User: How does a nanobody grip a site where charged side chains, which prefer water, lie among alanines and glycines that offer little to hold? The target is a DUF4936 family protein from Burkholderiales.

Target sequence: MSSVVVLVWFRADPARNEECLRSLRALAARIEARFGVRGRFGWRDEPEKNRRTWLESWEPVDAGQESDFVEALGAEAASLGFGELAPGGRFVDVFHWADAAKDAPRCA

Starting nanobody: QLQLVESGGGLVQAGGSLRLSCTASGSTGIMGWFRQGPGKEREFVAVISRKGTSTYYVDSVKGRFTISRDNAKNTLYLQMNSLKSEDTAVYYCAAYPPGRLLKYYWGKGTRVTVSS

Predicted structure:
Amino acid sequence: MSSVVVLVWFRADPARNEECLRSLRALAARIEARFGVRGRFGWRDEPEKNRRTWLESWEPVDAGQESDFVEALGAEAASLGFGELAPGGRFVDVFHWADAAKDAPRCA
Amino acid sequence: QLQLVESGGGLVQAGGSLRLSCTASGSTGIMGWFRQGPGKEREFVAVISRKGTSTYYVDSVKGRFTISRDNAKNTLYLQMNSLKSEDTAVYYCAAYPPGRLLKYYWGKGTRVTVSS
């Protein structure tokens, strides 16, 4: 079975931290209900820039469904106001799990 | 730069219908409609996935508005039926570019006025 993790990050105003977290939790609930994919959230602050970077991780995502998942994730986030909460955009990175090599055909 | 041009706004009586269009200058990912009523912040109305397989609506328009898209023409539509005075707003088209940046590009808006 081939699966990926979808990572998303965005920059946001620290004054809106509670709103961001509420919206991320709502997003996670919708995504888990629809896809069975678990969302986890983290953050890193840059105090000298008065800026927070939020991280989302979404796994496991079936590699054959990664494109549809990313589209659905974006649409769900849009409906929750992330256009305002993340005005610089939300950046998506997709990683394959390193243990995918264990699924290679055995030649014996 | 992705450019978006809305059209189809106008004056309509309550209970009437109106169809908005938005033409993009090139291929897009997710597209949607937002609106800003008098004295209000811009709010989400509807969004549609690139393939058209997923749609989402704000509760106040469910059953009355239908979002659709024609990717061959790079065009987004909003069919608005059973219009109410609270639907009066400037309607904005929004789109993500193709790829992995989920940031809206915005149109200039088209005004919809619903009179009693």
């Amino acid at each position: 079975m081939s699966s990926v993790v979808v990572l998303v990050w965005f920059r946001a105003d620290p004054a809106r931290n509670e709103e961001c977290l509420r919206s991320l939790r709502a997003l996670a609930a919708r995504i888990e209900a629809r896809f069975g994919v678990r969302g986890r959230f983290g953050w890193r602050d840059e105090p000298e820039k008065n800026r927070r970077t939020w991280l989302e991780s979404w796994e496991p995502v079936d590699a054959g469904q990664e494109s549809d998942f990313v589209e659905a994730l974006g649409a769900e986030a849009a409906s929750l106001g992330f256009g305002e909460l993340a005005p610089g955009g939300r950046f998506v990175d997709v990683f394959h799990w390193a243990d995918a090599a264990k699924d290679a055909p055995r030649c014996a | 730069q992705l450019q978006l041009v809305e059209s189809g706004g106008g004056l309509v009586q309550a209970g009437g219908s109106l169809r908005l269009s938005c033409t993009a200058s090139g291929s897009t990912g997710i597209m949607g409609w937002f609106r800003q009523g008098p004295g209000k912040e811009r709010e989400f109305v509807a969004v549609i996935s690139r393939k058209g397989t997923s749609t989402y609506y704000v509760d106040s328009v469910k059953g009355r508005f239908t979002i659709s898209r024609d990717n061959a023409k790079n065009t987004l539509y909003l069919q608005m039926n059973s219009l109410k005075s609270e639907d009066t707003a400037v309607y904005y088209c929004a789109a993500y570019p193709p790829g992995r940046l989920l940031k809206y590009y915005w149109g200039k808006g088209t005004r919809v006025t619903v009179s009693s």

Reply: In general, it has to fit the surface closely while giving partners to any polar groups it buries. Every structure and binding outcome here is a prediction from a computed interface, not a measurement. Residues are numbered sequentially along each chain, with no antibody numbering scheme.

User: What happens with Leu101 to Asp, in the nanobody's third binding loop, CDR3?

Reply: The starting nanobody, our working design, cannot be placed reliably on the target, so Leu101 has no assignable contacts. The substitution is expected to reduce affinity. Placement stays uncertain, though trading a hydrophobic side chain for a negative charge may be costly against an acid-rich site.

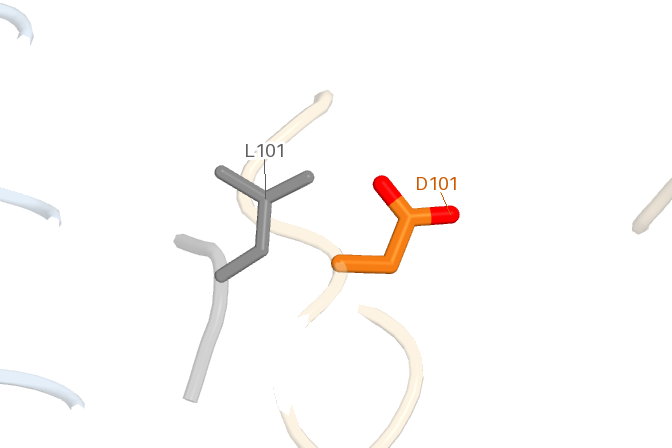
Leu101 to Asp, with the old binder laid onto the new pose and no target residue near enough to draw; close-ups show old side chains in gray, new ones in orange and target residues in blue. In every panel, a dashed line is a polar contact in that particular model; some don't hold up in repeat predictions, and the text doesn't count them.

User: What about Ile30 to His in CDR1, together with Leu102 to Thr in CDR3?

Reply: Neither original residue has a known partner. The modelled interaction gets weaker, and no dependable pose emerges. Both substitutions make hydrophobic positions more polar, but their effects cannot be separated.

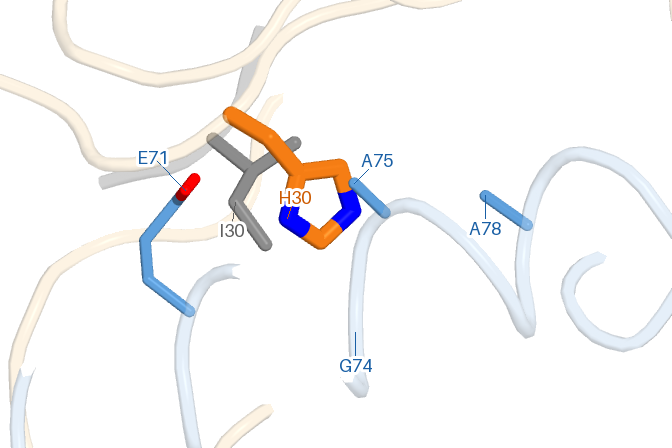
Ile30 to His, with target Glu71, Gly74, Ala75 and Ala78.

User: And Arg50 to Gln in CDR2, with Tyr96 to Leu in CDR3?

Reply: What these two touch is unresolved. The predicted effect is about neutral, so the working design stays. The pair removes a charge and an aromatic ring without settling the pose; each change could matter little, or they could cancel.

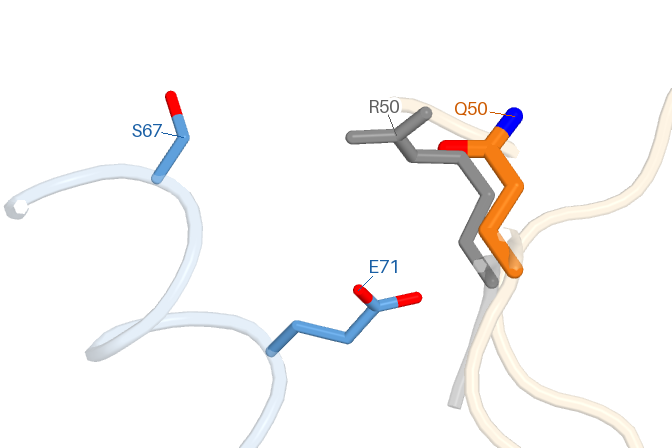
Arg50 to Gln, with target Ser67 and Glu71.

User: How does Arg100 to Tyr in CDR3 fare?

Reply: Arg100 has no established contacts at this stage. Predicted affinity is essentially unchanged, and arginine is kept. A large, polar aromatic side chain seems an acceptable substitute, although its contacts are equally uncertain.

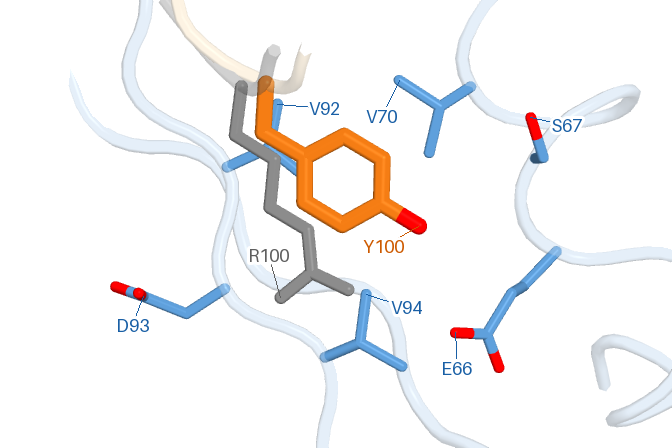
Arg100 to Tyr, with target Glu66, Val70, Val92 and Val94 among the residues drawn.

User: What does Lys51 to Val do in CDR2?

Reply: The lysine's partners are undetermined. This design is a predicted loss, again without a trustworthy pose. A long, positive side chain may suit the target's acidic residues better than a short, neutral one.

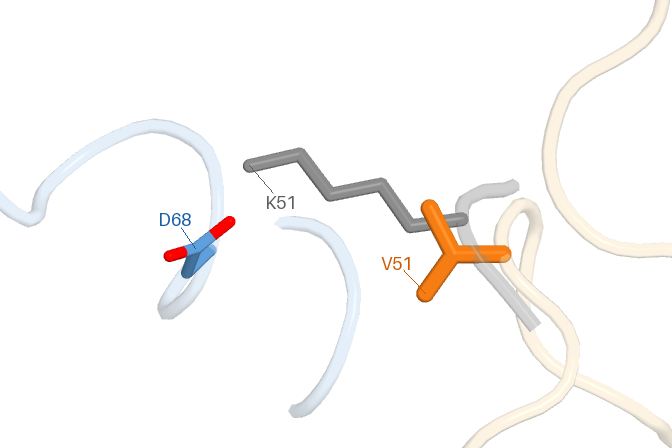
Lys51 to Val, with target Asp68.

User: Suppose the binder's Leu102 goes to Phe?

Reply: Leu102 cannot be tied to any target residue in the working design. The modelled interaction stays about as strong, and leucine remains. The pose is still unsettled, but the position appears to tolerate a larger hydrophobic group.

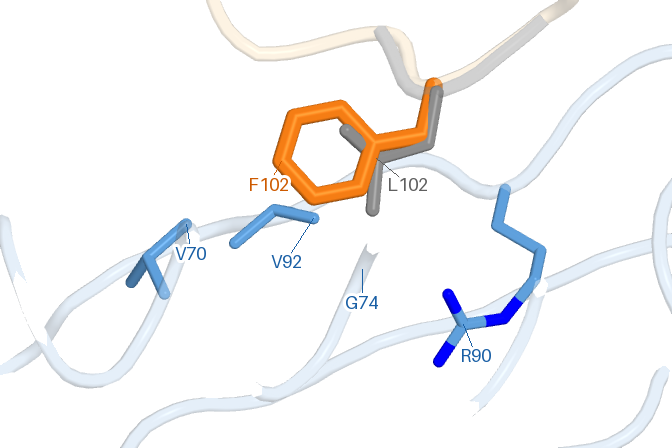
Leu102 to Phe, with target Val70, Gly74, Arg90 and Val92.

User: What about Ser54 to Asp in CDR2, plus Arg100 to Glu?

Reply: Neither starting residue has reliable contacts. The predicted effect is negative, and the new side chains cannot be located either. Adding two acids while removing a positive charge could cause repulsion, though neither substitution can be blamed alone.

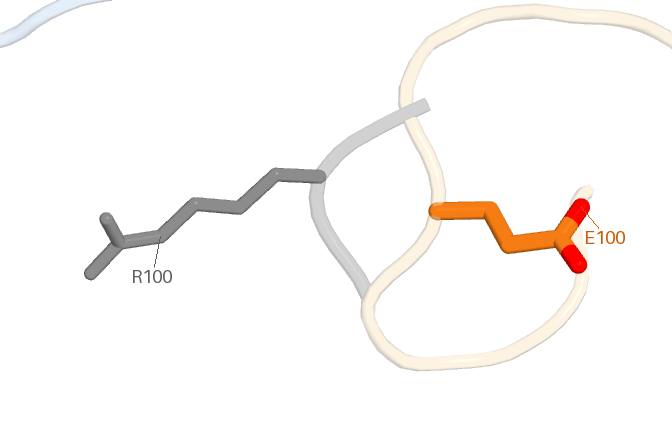
Arg100 to Glu, with the old binder laid onto the new pose and no target residue close enough to show.

User: And Leu101 to Ile in CDR3?

Reply: The leucine's surroundings remain undefined. Isoleucine is expected to reduce affinity, with no reliable contacts to explain why. It keeps the size and hydrophobicity but branches nearer the backbone, so together with the aspartate result it hints that leucine's shape matters.

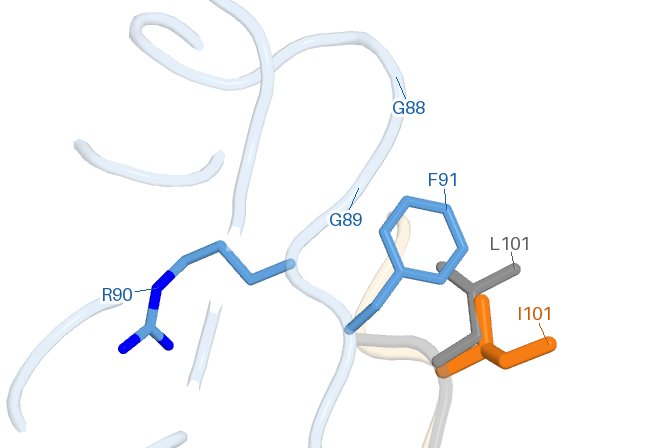
Leu101 to Ile, with target Gly88, Gly89, Arg90 and Phe91.

User: How does the binder respond to Arg100 to Met?

Reply: With the arginine's partners still unknown, the modelled interaction gets weaker. Methionine gives no clear pose either. It is long and flexible like arginine, which suggests that length alone is insufficient here.

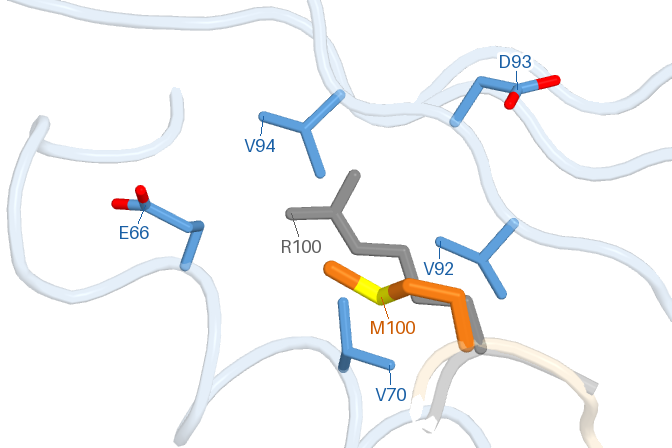
Arg100 to Met, with target Glu66, Val70, Val92, Asp93 and Val94.

User: What about Arg100 to Ser?

Reply: Replacing the same unplaced arginine with serine is a predicted loss, and the pose stays doubtful. Only tyrosine has matched arginine, so the position may favor a large side chain with a flat, polar end.

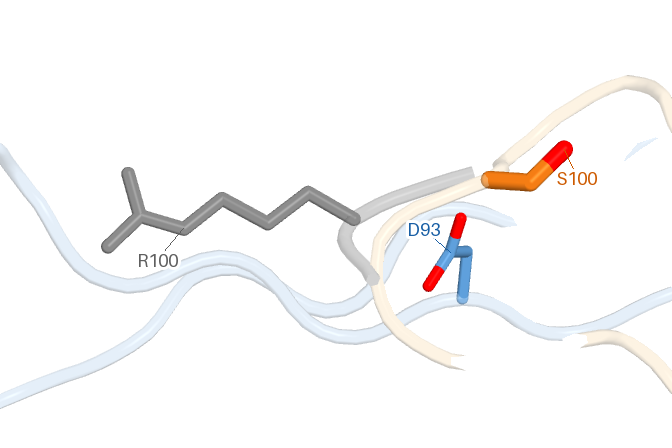
Arg100 to Ser, with the old binder laid onto the new pose and target Asp93 drawn.

User: What comes of Leu101 to Asn with Lys103 to Gly, both in CDR3?

Reply: No contacts can be assigned to either original residue. The pair is expected to reduce affinity and leaves the placement unresolved. Lost hydrophobic surface, lost charge or a floppier loop could each contribute.

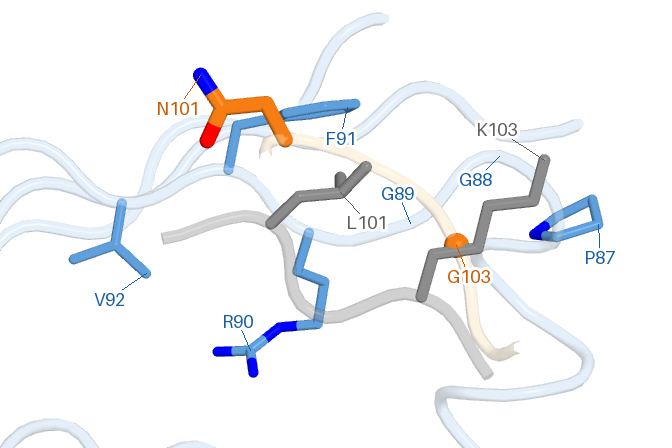
Leu101 to Asn and Lys103 to Gly, with the target stretch from Pro87 to Val92.

User: And Ser49 to Gln in CDR2?

Reply: Ser49 likewise has no defined partner. The predicted effect is positive, and this becomes the working design. The nanobody now has a credible pose, with its Gln49 hydrogen bonding to target Glu71 and resting against Glu71, Ala72 and Ala75 on a helix. Glutamine's extra length probably lets it reach a surface that serine cannot, while its amide suits the acidic neighbor.

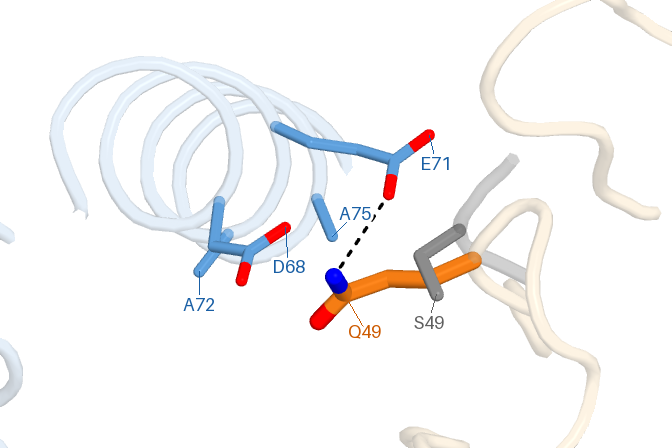
Ser49 to Gln, with target Asp68, Glu71, Ala72 and Ala75.

User: What does Tyr96 to Glu do in CDR3?

Reply: In the working design, Tyr96 lies against target Gly74 on that helix. The modelled interaction gets much weaker, so tyrosine stays. With glutamate, the nanobody can no longer be placed reliably. Glycine leaves a flat patch of helix that a ring can cover, whereas a carboxylate there would probably shed water without gaining a compensating charge.

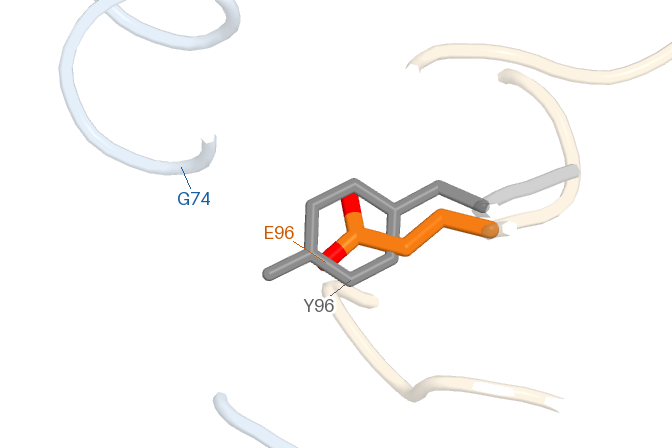
Tyr96 to Glu, with target Gly74.

User: How about Ile30 to Val in CDR1?

Reply: Ile30 touches target Glu71, Gly74 and Ala75. The substitution is expected to enhance affinity, and it joins Gln49 in the working design. Val30 touches only Ala75, while the binder's Tyr96 gains a hydrogen bond to the backbone of target Gly74. Removing one carbon may let neighboring residues settle better against the helix, even though position 30 itself touches less.

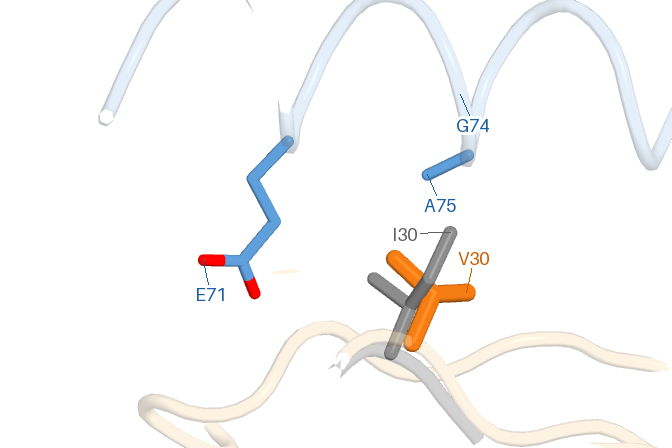
Ile30 to Val, with target Glu71, Gly74 and Ala75.

User: What happens with Tyr96 to Phe and Tyr104 to Phe together in CDR3?

Reply: Tyr96 covers target Gly74 and hydrogen bonds to its backbone, while Tyr104 sits against target Ala78 and Gly83. The result is a large predicted gain, and both substitutions are carried forward.

The phenylalanines keep the same packing partners. The hydrogen bond goes with the hydroxyl, and the binder's Leu101 loses contact with target Gly89, so the contacts alone do not explain the gain. Plain rings may be cheaper to bury against alanine and glycine, since a buried hydroxyl must give up its bonds to water. Neither substitution is tested alone, so the credit belongs to the pair.

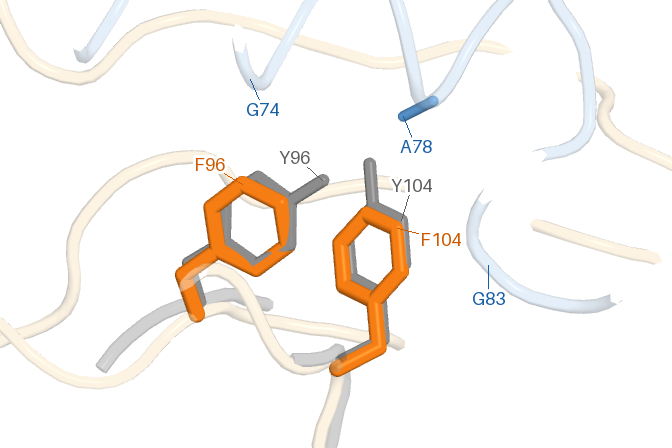
Tyr96 to Phe and Tyr104 to Phe, with target Gly74, Ala78 and Gly83.

User: And the binder's Gln49 to Val, with Phe104 to Ile?

Reply: Gln49 now rests on target Glu71, Ala72 and Ala75 without its earlier hydrogen bond, and Phe104 spans target Ala78 and Gly83. The predicted effect is strongly negative, leaving the working design unchanged.

Val49 reaches only Glu71, and Ile104 only Gly83. Elsewhere, binder Val30 picks up target Glu71 and binder Ser54 hydrogen bonds to target Arg34, but these do not compensate. The shorter, branched side chains probably leave the helix's alanines poorly covered, although the loss cannot be divided between them.

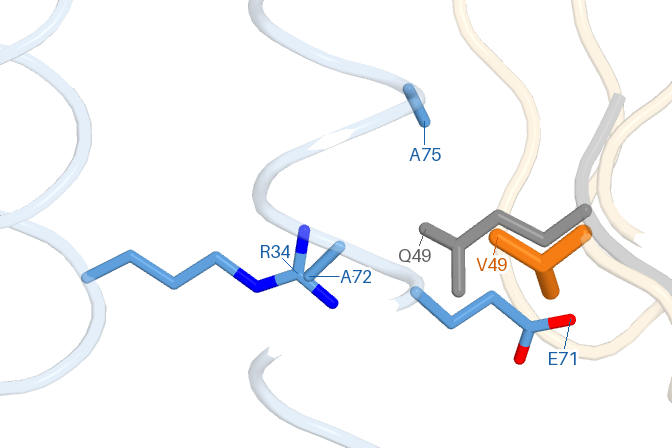
Gln49 to Val, with target Arg34, Glu71, Ala72 and Ala75.

User: What about Val47 to Leu and Tyr56 to Gly, on either side of CDR2?

Reply: Val47 touches target Ala75. Tyr56 hydrogen bonds to target Arg34 and lies across Ala75, Glu76 and Ser79. This design is expected to reduce affinity and is not kept.

Leu47 reaches target Ala78 and Ser79 as well as Ala75, but Gly56 makes no lasting contact. Binder Val30 gains target Glu71, while binder Phe104 loses target Gly83. Removing the tyrosine plausibly outweighs the added packing, though the larger leucine might also disturb the fit.

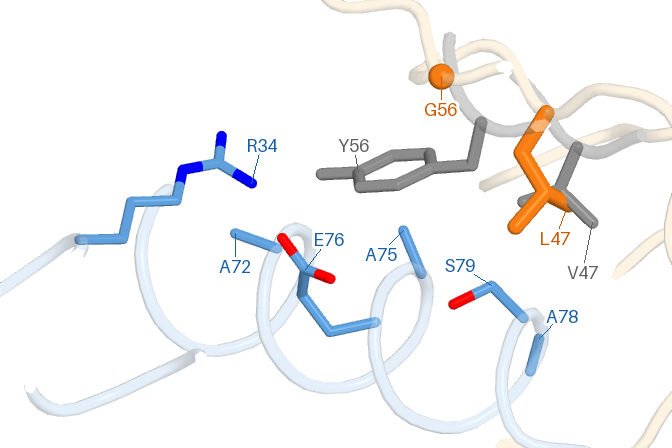
Val47 to Leu and Tyr56 to Gly, with target Arg34, Ala72, Ala75, Glu76, Ala78 and Ser79.

User: Which design stands best overall?

Reply: The one carrying Ile30 to Val, Ser49 to Gln, Tyr96 to Phe and Tyr104 to Phe. Its modelled interaction is far stronger than the starting nanobody's, and its interface is predicted with confidence.

Final sequence: QLQLVESGGGLVQAGGSLRLSCTASGSTGVMGWFRQGPGKEREFVAVIQRKGTSTYYVDSVKGRFTISRDNAKNTLYLQMNSLKSEDTAVYYCAAFPPGRLLKFYWGKGTRVTVSS

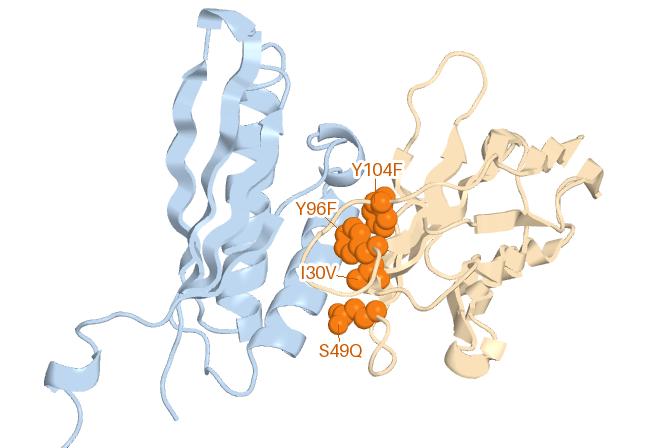
The whole final complex, with the target in pale blue, the binder in pale orange and side chains that differ from the start as orange spheres.

User: What does this target want from a binder?

Reply: The predictions favor close coverage of the small residues on and beside its helix. That means a compact valine at binder position 30 against target Ala75, glutamine's reach at 49 across Glu71, Ala72 and Ala75, and the phenylalanine pair at 96 and 104 over Gly74, Ala78 and Gly83. Binder Phe44, Val47 and Tyr56 extend this patch, with the tyrosine also bonding to target Arg34.

In the final model, CDR3 also runs alongside a target strand and its adjoining loop. Binder Arg100 and Leu102 form backbone hydrogen bonds with target Val92 and Arg90 respectively, and binder Leu101 meets target Phe91. Around the edge, binder Arg42, Lys51 and Arg100 form salt bridges with target Glu84, Asp68 and Glu66, in that order. These contacts may explain the earlier preferences for lysine at 51, arginine or tyrosine at 100, leucine at 101 and a sizeable hydrophobic residue at 102, although those designs lack reliable poses.

The predictions disfavor acids at 96 or 101, methionine or serine at 100, and the paired substitutions that shorten 49 and 104 or strip the ring from 56. They favor a snug, largely nonpolar center, bordered by positive side chains that meet the target's acids.